# Mutating a nanobody against a YCII-related domain-containing protein

The starting design is a 124-residue nanobody that rests its CDR1 and CDR3 loops on a mostly helical surface of its target, a YCII-related domain-containing protein from the Terrabacteria group.

Target sequence: MKYLFLLYGTPLDEQSAEEQRETYTAYKAANEALAKAGVLIDCAPLQPVSASTTVQVRDGETLLTDGPAAEIKEHFGGYTLVECADLDEALRWAALMPAANGGSVEVRPLVPVEVPA

Starting nanobody: QVQLVESGGGLVQAGGSLRLSCAASRRTPKLYSMAWFRQAPGKEREFVAKIILKDGSTTYGDSVKGRFTISRDNAEYLVYLQMDSLKPEDTAVYYCAANAGASDDDDEEFYAYWGQGTQVTVSS

Predicted complex (target, then binder):
């Protein structure tokens, strides 16, 4: 089964350049451990919310708003996608992520969906 | 990159004592736990001991419980393994390991950082 880890920690734009390198290094090491175990599908850090743009279409009009959608958590900094046997295993892998130490990791199972060709 | 550097290995007679040290070459990233593993020739790597750096809580493998003590310095990224009542079966390469998450698992796959190892040889 596939599980998405939503990684919540200190935003990159609230970190010094040295702290950003430290954060990147910690996540790289954790994701490499997942890769060595054969469970890692994908991962990426995200730019700060200040770099986001929200798109909505209302009455046929496209609306672009700088920043994130109004109801998302402000400290969302990246994701890791894994495939493993069950939720219990996914939670053990999620605990390895640096966000679990002082921040949060939201673990959400994927719904199996076939993408049309 | 965090590099872990082990020291204190060597040759010791059975019944003797030895103290291993592990230091992180950098204070970052923030580490959650540090552990010792060992590997004898031809055997799988074995969990020895773990310490949670925040609160000092410890866990030991069954084969070393009561003989080995893991401890930390107040400079949170320096860890010791005091090995007492050493036996020839304790002969192995001892590895320091660490993780920056919050995993409480003892299996080696849950440690992202590893040292090069230090040889401990216990003669009879």
């Amino acid at each position: 089964m596939k599980y998405l880890f939503l990684l919540y920690g200190t935003p990159l734009d609230e970190q010094s350049a040295e702290e950003q390198r430290e954060t990147y290094t910690a996540y790289k090491a954790a994701n490499e451990a997942l890769a060595k175990a054969g469970v890692l599908i994908d991962c990426a850090p995200l730019q700060p919310v200040s770099a986001s743009t929200t798109v909505q279409v209302r009455d046929g009009e496209t609306l672009l708003t700088d920043g994130p959608a109004a109801e998302i958590k402000e400290h969302f900094g990246g994701y890791t996608l894994v495939e493993c046997a069950d939720l219990d295993e996914a939670l053990r892998w999620a605990a390895l992520m640096p966000a679990a130490n002082g921040g949060s990791v939201e673990v959400r199972p994927l719904v199996p969906v076939e993408v049309p060709a | 990159q965090v590099q872990l550097v082990e020291s204190g290995g060597g040759l010791v007679q059975a019944g003797g004592s030895l103290r291993l040290s592990c230091a992180a070459s950098r204070r970052t990233p923030k580490l959650y736990s540090m552990a010792w593993f060992r590997q004898a020739p031809g055997k799988e790597r074995e969990f020895v001991a773990k310490i949670i750096l925040k609160d000092g809580s410890t866990t030991y493998g069954d084969s070393v419980k009561g003989r080995f003590t893991i401890s930390r310095d107040n400079a949170e990224y320096l860890v010791y393994l005091q090995m007492d009542s050493l036996k020839p079966e304790d002969t192995a390469v001892y590895y320091c390991a660490a993780n920056a998450g919050a995993s409480d698992d003892d299996d080696e796959e849950f440690y992202a950082y590893w040292g090069q190892g230090t040889q401990v040889t216990v003669s009879s």

All structures are computed, and every effect on binding is judged from the modelled interface rather than measured. Numbering runs sequentially along each chain, without an antibody scheme.

In CDR1, R26 forms a salt bridge with target E18 and T28 hydrogen-bonds to target E22, while P29 and Y32 lie against target A26 and N101. In CDR3, A100 makes a backbone hydrogen bond to target N101, and A102 and S103 both bond backbone to backbone with target A95. Binder D105 pairs with target R92, and binder N99, E109, F110, A112 and Y113 together cover target A29, R92, W93 and L96. This is the first working design, and each mutant is compared with the working design it comes from.

## T28R and A100Y

What T28R and A100Y do, basically, is reduce predicted binding. The original residues hydrogen-bond to target E22 and N101, whereas the mutant cannot be placed reliably. Arginine could in principle pair with the glutamate, and tyrosine may crowd the loop, but their effects cannot be separated. Neither is kept.

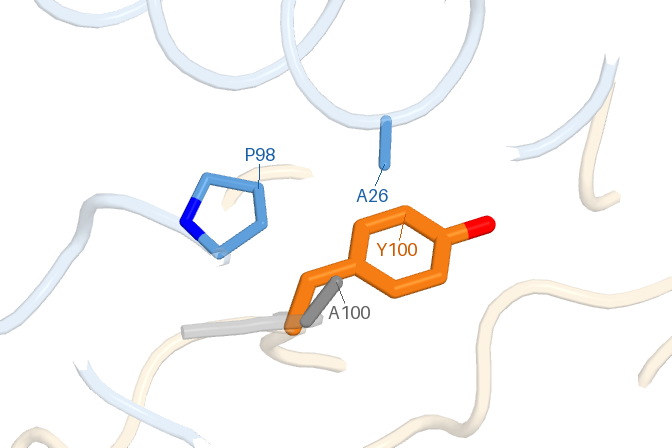
Binder A100Y is shown with the old side chain in gray, the new one in orange, and target A26 and P98 in blue. These views use one predicted model apiece and draw its polar contacts as dashes; a bond that most other predictions lack is treated as absent in the text.

## S103G and D105E

Introducing S103G and D105E is expected to lower binding sharply. Binder S103 sits against target A95 and L96, and D105 pairs with target R92. No dependable pose emerges after the change. Glycine may loosen the loop, while glutamate's extra carbon may misplace the charge. The working design stands.

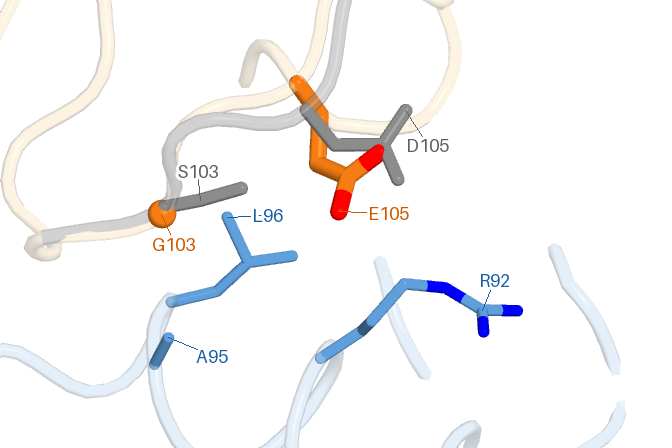
Binder S103G and D105E appear with target R92, A95 and L96.

## A102Y and S103P

With A102Y and S103P, the modelled binder appears to bind far less tightly, and its position becomes uncertain. Both original residues bond to the backbone of target A95. Proline lacks an amide hydrogen and restricts the chain, and tyrosine needs much more room than alanine, so either could disturb that pairing. Both are discarded.

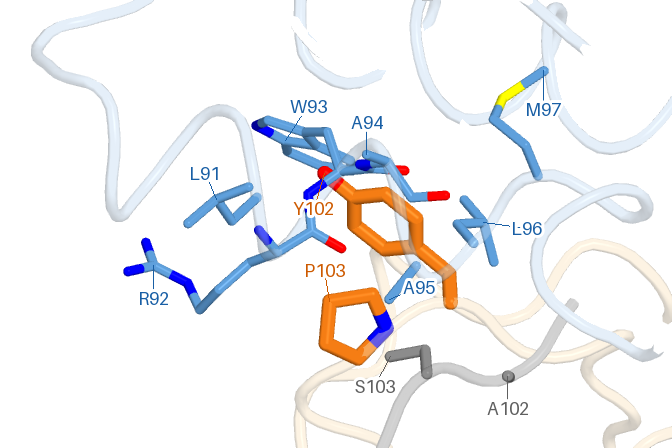
Binder A102Y and S103P are laid onto the earlier pose beside target residues L91 through M97.

## T28K and Y32W

Put simply, T28K and Y32W make this binder stick more tightly in the prediction. Binder K28 loses threonine's hydrogen bond but still lies against target E22, and W32 only grazes target N101, where tyrosine sat closer. That asparagine gains a backbone hydrogen bond with binder K30 and loses its contact with binder A102.

A positive charge plausibly suits the acidic patch around target E22, and the new bond may help, though neither mutation can be credited alone. Both enter the working design.

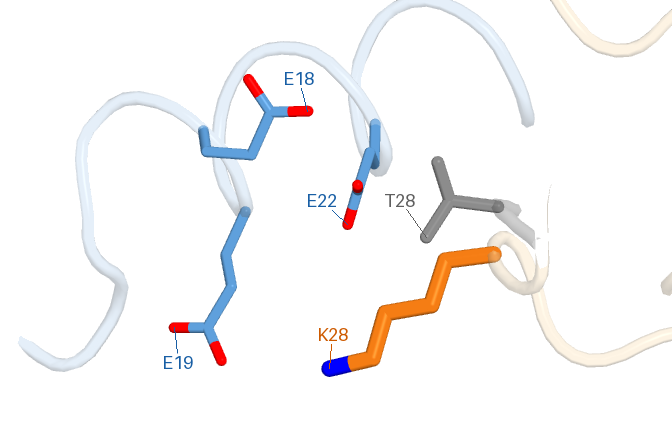
Binder T28K is shown with target E18, E19 and E22.

## A102Y

What A102Y does is greatly reduce computed binding. The binder's alanine nestles against target A100 while its backbone bonds to target A95, and with tyrosine there is no convincing placement. Since this mutation comes alone, the loss belongs to it, probably because a ring cannot fit where the backbones approach so closely. Alanine stays.

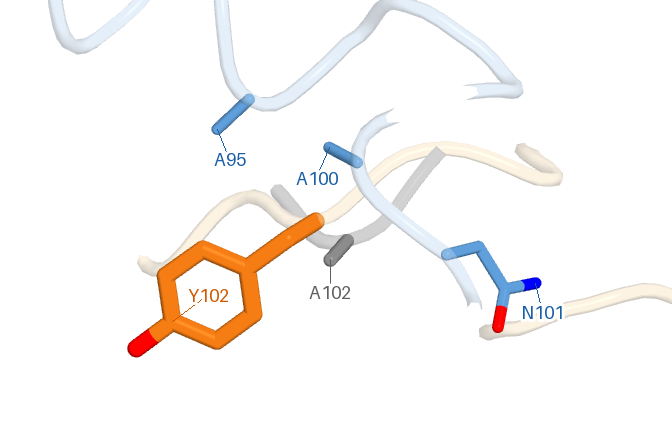
Binder A102Y is overlaid on the earlier pose with target A95, A100 and N101.

## E109P and F110Y

Introducing E109P and F110Y is predicted to lower binding. Locally, little looks amiss: P109 still meets target W93, and Y110 keeps the ring's contacts with target R92 and W93 while adding a hydrogen bond to that arginine. However, the salt bridges from binder D105 to target R92 and from binder R26 to target E18 disappear. Those losses may outweigh the new bond, which is a reason to inspect the whole interface. The pair is dropped.

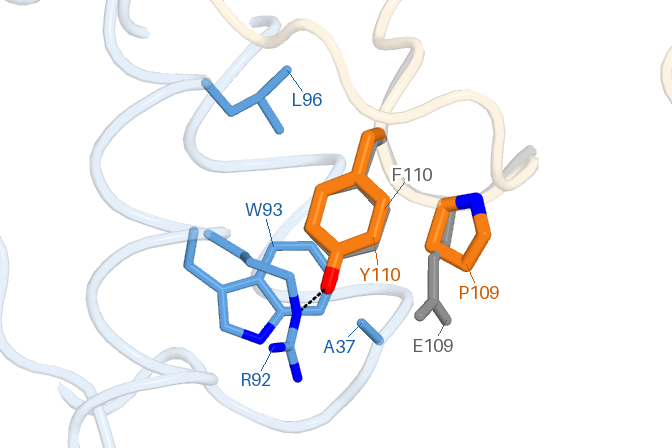
Binder E109P and F110Y appear with target A37, R92, W93 and L96.

## G101S and D105E

With G101S and D105E, predicted binding is much weaker, and the pose is unresolved. Binder G101 skims target residues A95 through P98 and N101, so even serine may be too large or may disfavor the turn. Lengthening binder D105 could also upset its salt bridge to target R92. Neither change carries forward.

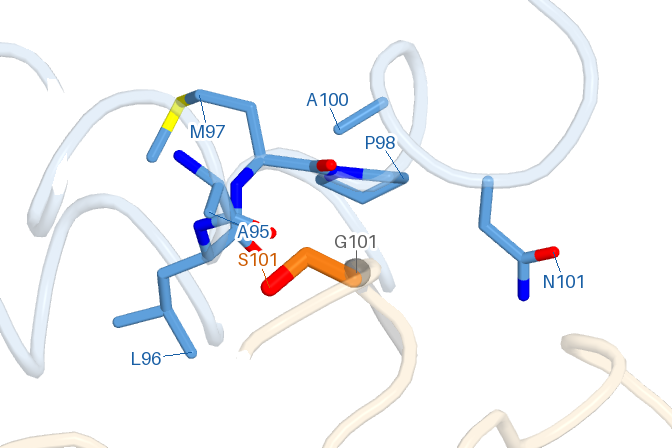
Binder G101S is laid onto the earlier pose near target A95, L96, M97, P98 and N101.

## D107Y

Put simply, D107Y is expected to make this binder stick far less tightly. Binder D107 only brushes target R92, and the mutant has no trustworthy pose, so the contacts do not explain the size of the loss. The aspartate might support the loop's shape or attract the arginine from a distance. It is retained.

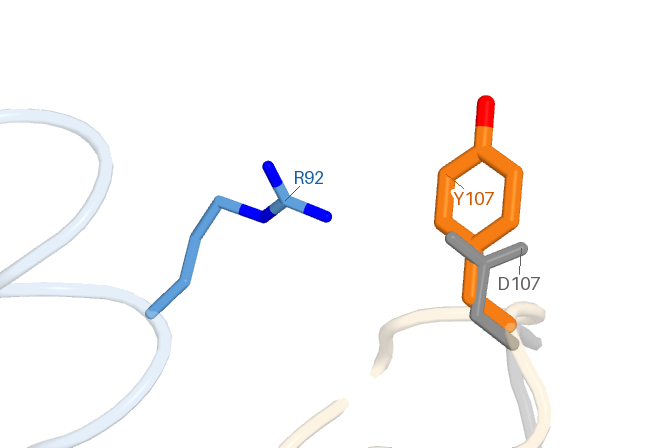
Binder D107Y is shown with target R92.

## E109Y and F110S

What E109Y and F110S do, basically, is cut predicted binding severely. Both original residues lean on target W93, with F110 also against target R92, and the mutant finds no clear seat. Serine removes a broad nonpolar surface that a tyrosine next door apparently cannot replace, although the tyrosine may do harm of its own. The working design is unchanged.

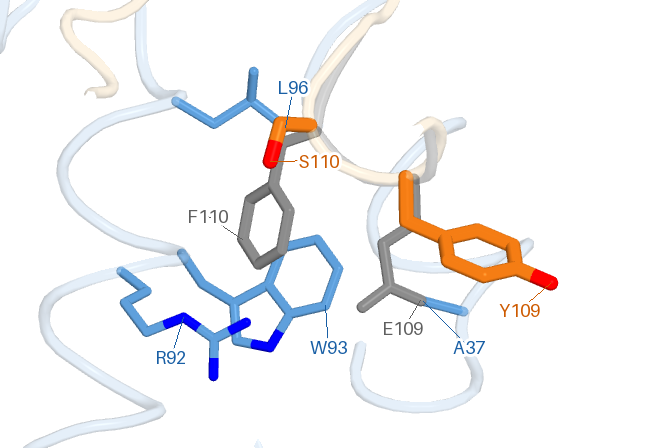
Binder E109Y and F110S are overlaid on the earlier pose with target A37, R92, W93 and L96.

## A102M and Y113Q

Introducing A102M and Y113Q lowers computed binding steeply and leaves the complex poorly defined. Methionine is flexible but may still be too big beside target A95 and A100. Glutamine, meanwhile, replaces the ring that covers target A29 with a polar group. Both are set aside.

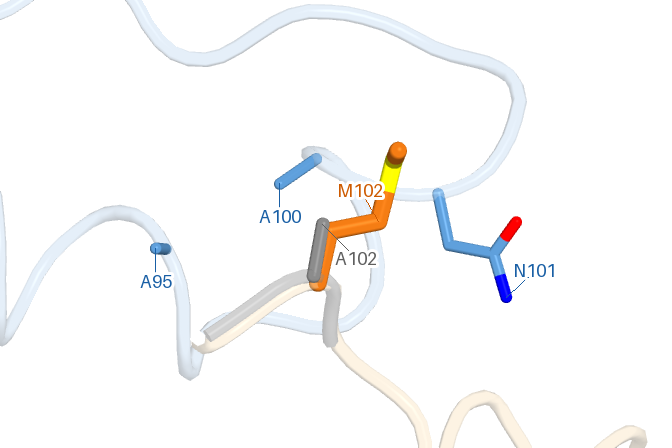
Binder A102M appears with target A95, A100 and N101.

## K28E and F110Y

With K28E and F110Y, the binder is predicted to hold on far less tightly, with no reliable arrangement to inspect. Glutamate puts a negative charge beside target E22, where repulsion is likely. Tyrosine adds a hydroxyl near target R92 and W93, but here too it comes with another mutation, so its share is unknown. Neither is adopted.

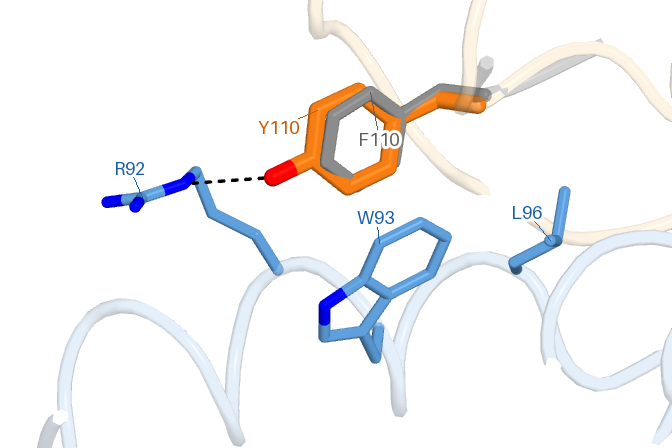
Binder F110Y is shown with target R92, W93 and L96.

## A112V

Put simply, A112V makes the modelled binder stick more tightly. Alanine reaches only target A29, whereas valine also reaches target A30 and L96. Its two extra methyl groups seem to fill spare room among these nonpolar side chains, burying more surface without adding a polar group that needs a partner. V112 joins the working design.

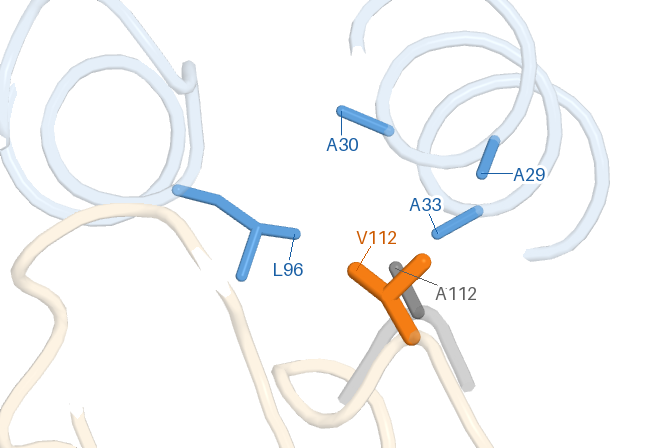
Binder A112V appears with target A29, A30, A33 and L96.

## Y113E

What Y113E does is sharply reduce expected binding. The binder's tyrosine rests on target A29, and without it the nanobody's placement is doubtful. An alanine methyl group suits an aromatic neighbor but offers nothing to a carboxylate, which is costly to remove from water. That mismatch probably contributes, and Y113 stays.

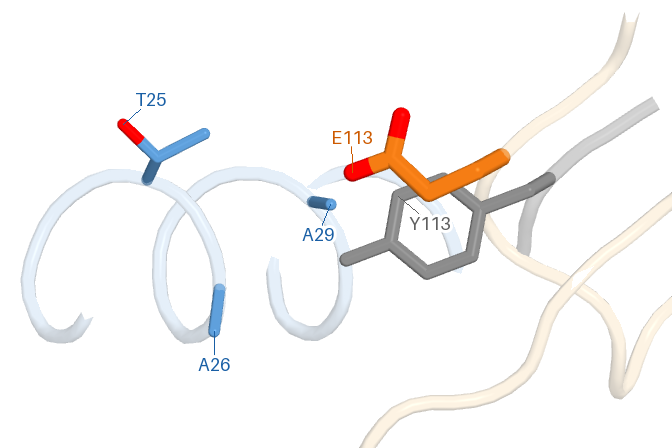
Binder Y113E is shown with target T25, A26 and A29.

## K28V and F110L

Introducing K28V and F110L is predicted to lower binding greatly, and no firm pose results. Valine lacks lysine's reach and charge beside target E22. Leucine remains hydrophobic but may fit target R92 and W93 less well than a flat ring does. Both mutations are left behind.

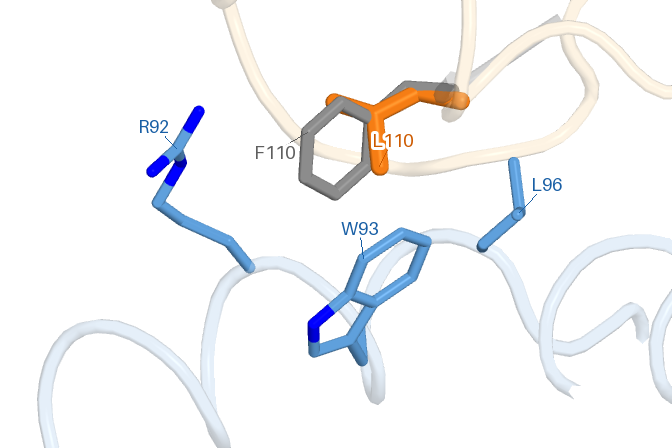
Binder F110L is laid onto the earlier pose with target R92, W93 and L96.

## R26Q and N99F

With R26Q and N99F, the modelled binder appears to bind much less tightly and has no settled position. In the working design, R26 now forms its salt bridge with target E22, and N99 touches target L96. Glutamine gives up that charge pair. Phenylalanine suits leucine chemically, but may be too bulky at the base of CDR3. Neither is kept.

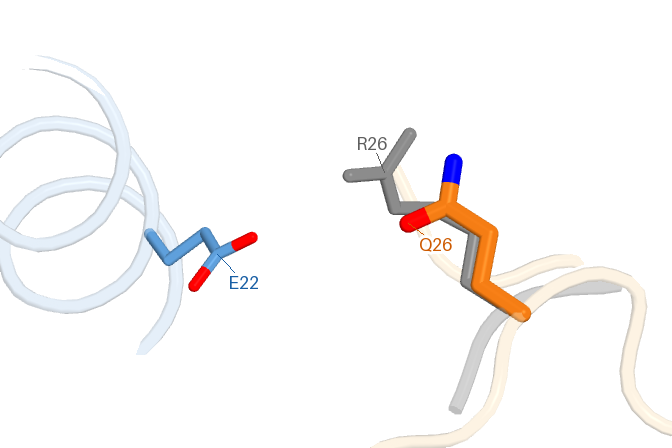
Binder R26Q is overlaid on the earlier pose with target E22.

## A102Y in the V112 background

Put simply, A102Y again makes this binder stick far less tightly in the prediction. Alanine still contacts target A95 and A100, and the tyrosine mutant again cannot be positioned with confidence. The added packing at binder V112 does not seem to relieve the crowding, so the alanine remains.

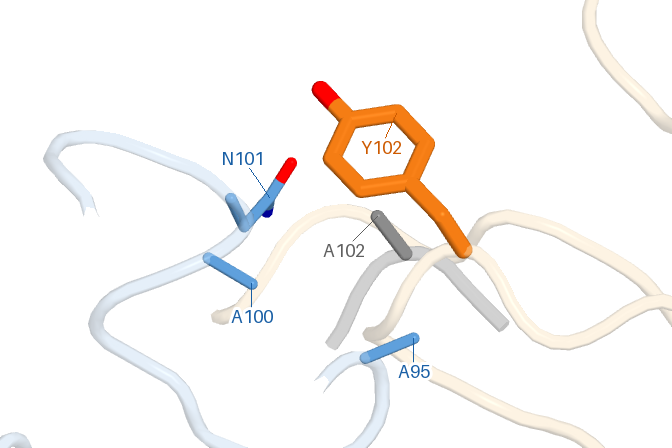
Binder A102Y is shown with target A95, A100 and N101.

## E109A and Y111V

What E109A and Y111V do, basically, is boost predicted binding. Binder A109 keeps only a trace of glutamate's contact with target W93, and V111 lightly brushes target A33, where tyrosine had no consistent partner. Nearby, binder F110 gains contact with target L96, while binder N99 and S103 lose theirs.

The smaller side chains may let the phenylalanine settle further into the nonpolar patch, though their separate roles are unknown. Both are carried forward.

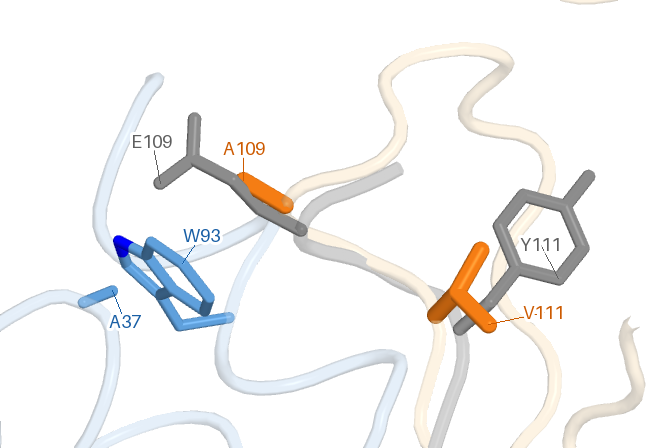
Binder E109A and Y111V appear with target A37 and W93.

## T28K, Y32W, E109A, Y111V and A112V together

The best design overall carries these five mutations. Its predicted binding is far better than that of the starting nanobody, with moderate confidence in the modelled interface.

Final nanobody: QVQLVESGGGLVQAGGSLRLSCAASRRKPKLWSMAWFRQAPGKEREFVAKIILKDGSTTYGDSVKGRFTISRDNAEYLVYLQMDSLKPEDTAVYYCAANAGASDDDDEAFVVYWGQGTQVTVSS

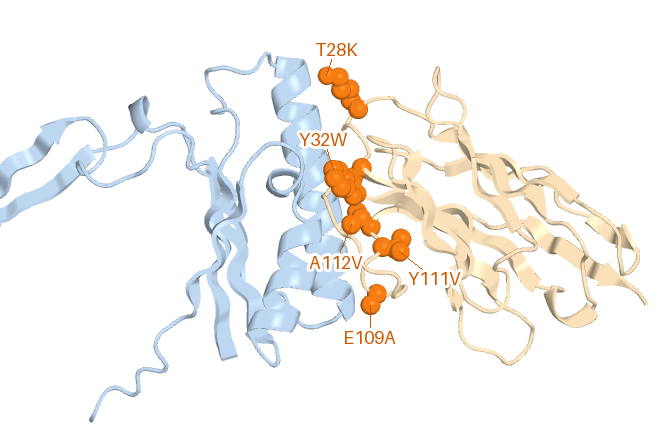
The whole final complex shows the target in pale blue and the binder in pale orange, with side chains that differ from the start as orange spheres.

## What this target wants from a binder

The predictions favor a compact CDR3 segment at binder positions 100 to 103, making backbone hydrogen bonds with target A95 and N101. Small side chains suit it. The clearest warning is against tyrosine at 102, while the other substitutions in this segment fare poorly as members of pairs.

They also favor nonpolar cover beside that segment: binder F110 against target R92, W93 and L96, binder V112 against target A29, A30 and L96, and the ring of binder Y113 over target A29. Glutamate at 113 is best avoided, and no mutant replacing F110 comes out ahead. Smaller residues at binder 109 and 111 are favored together.

At the edges, the predictions favor complementary charge, with binder D105 and D107 near target R92 and binder K28 near target E22, where an acid is a likely liability. Binder P29 on target A26, and binder K30 and W32 at target N101, complete the CDR1 contact. Across the site, modest added bulk appears useful where nonpolar side chains leave room, and costly where the two backbones already meet.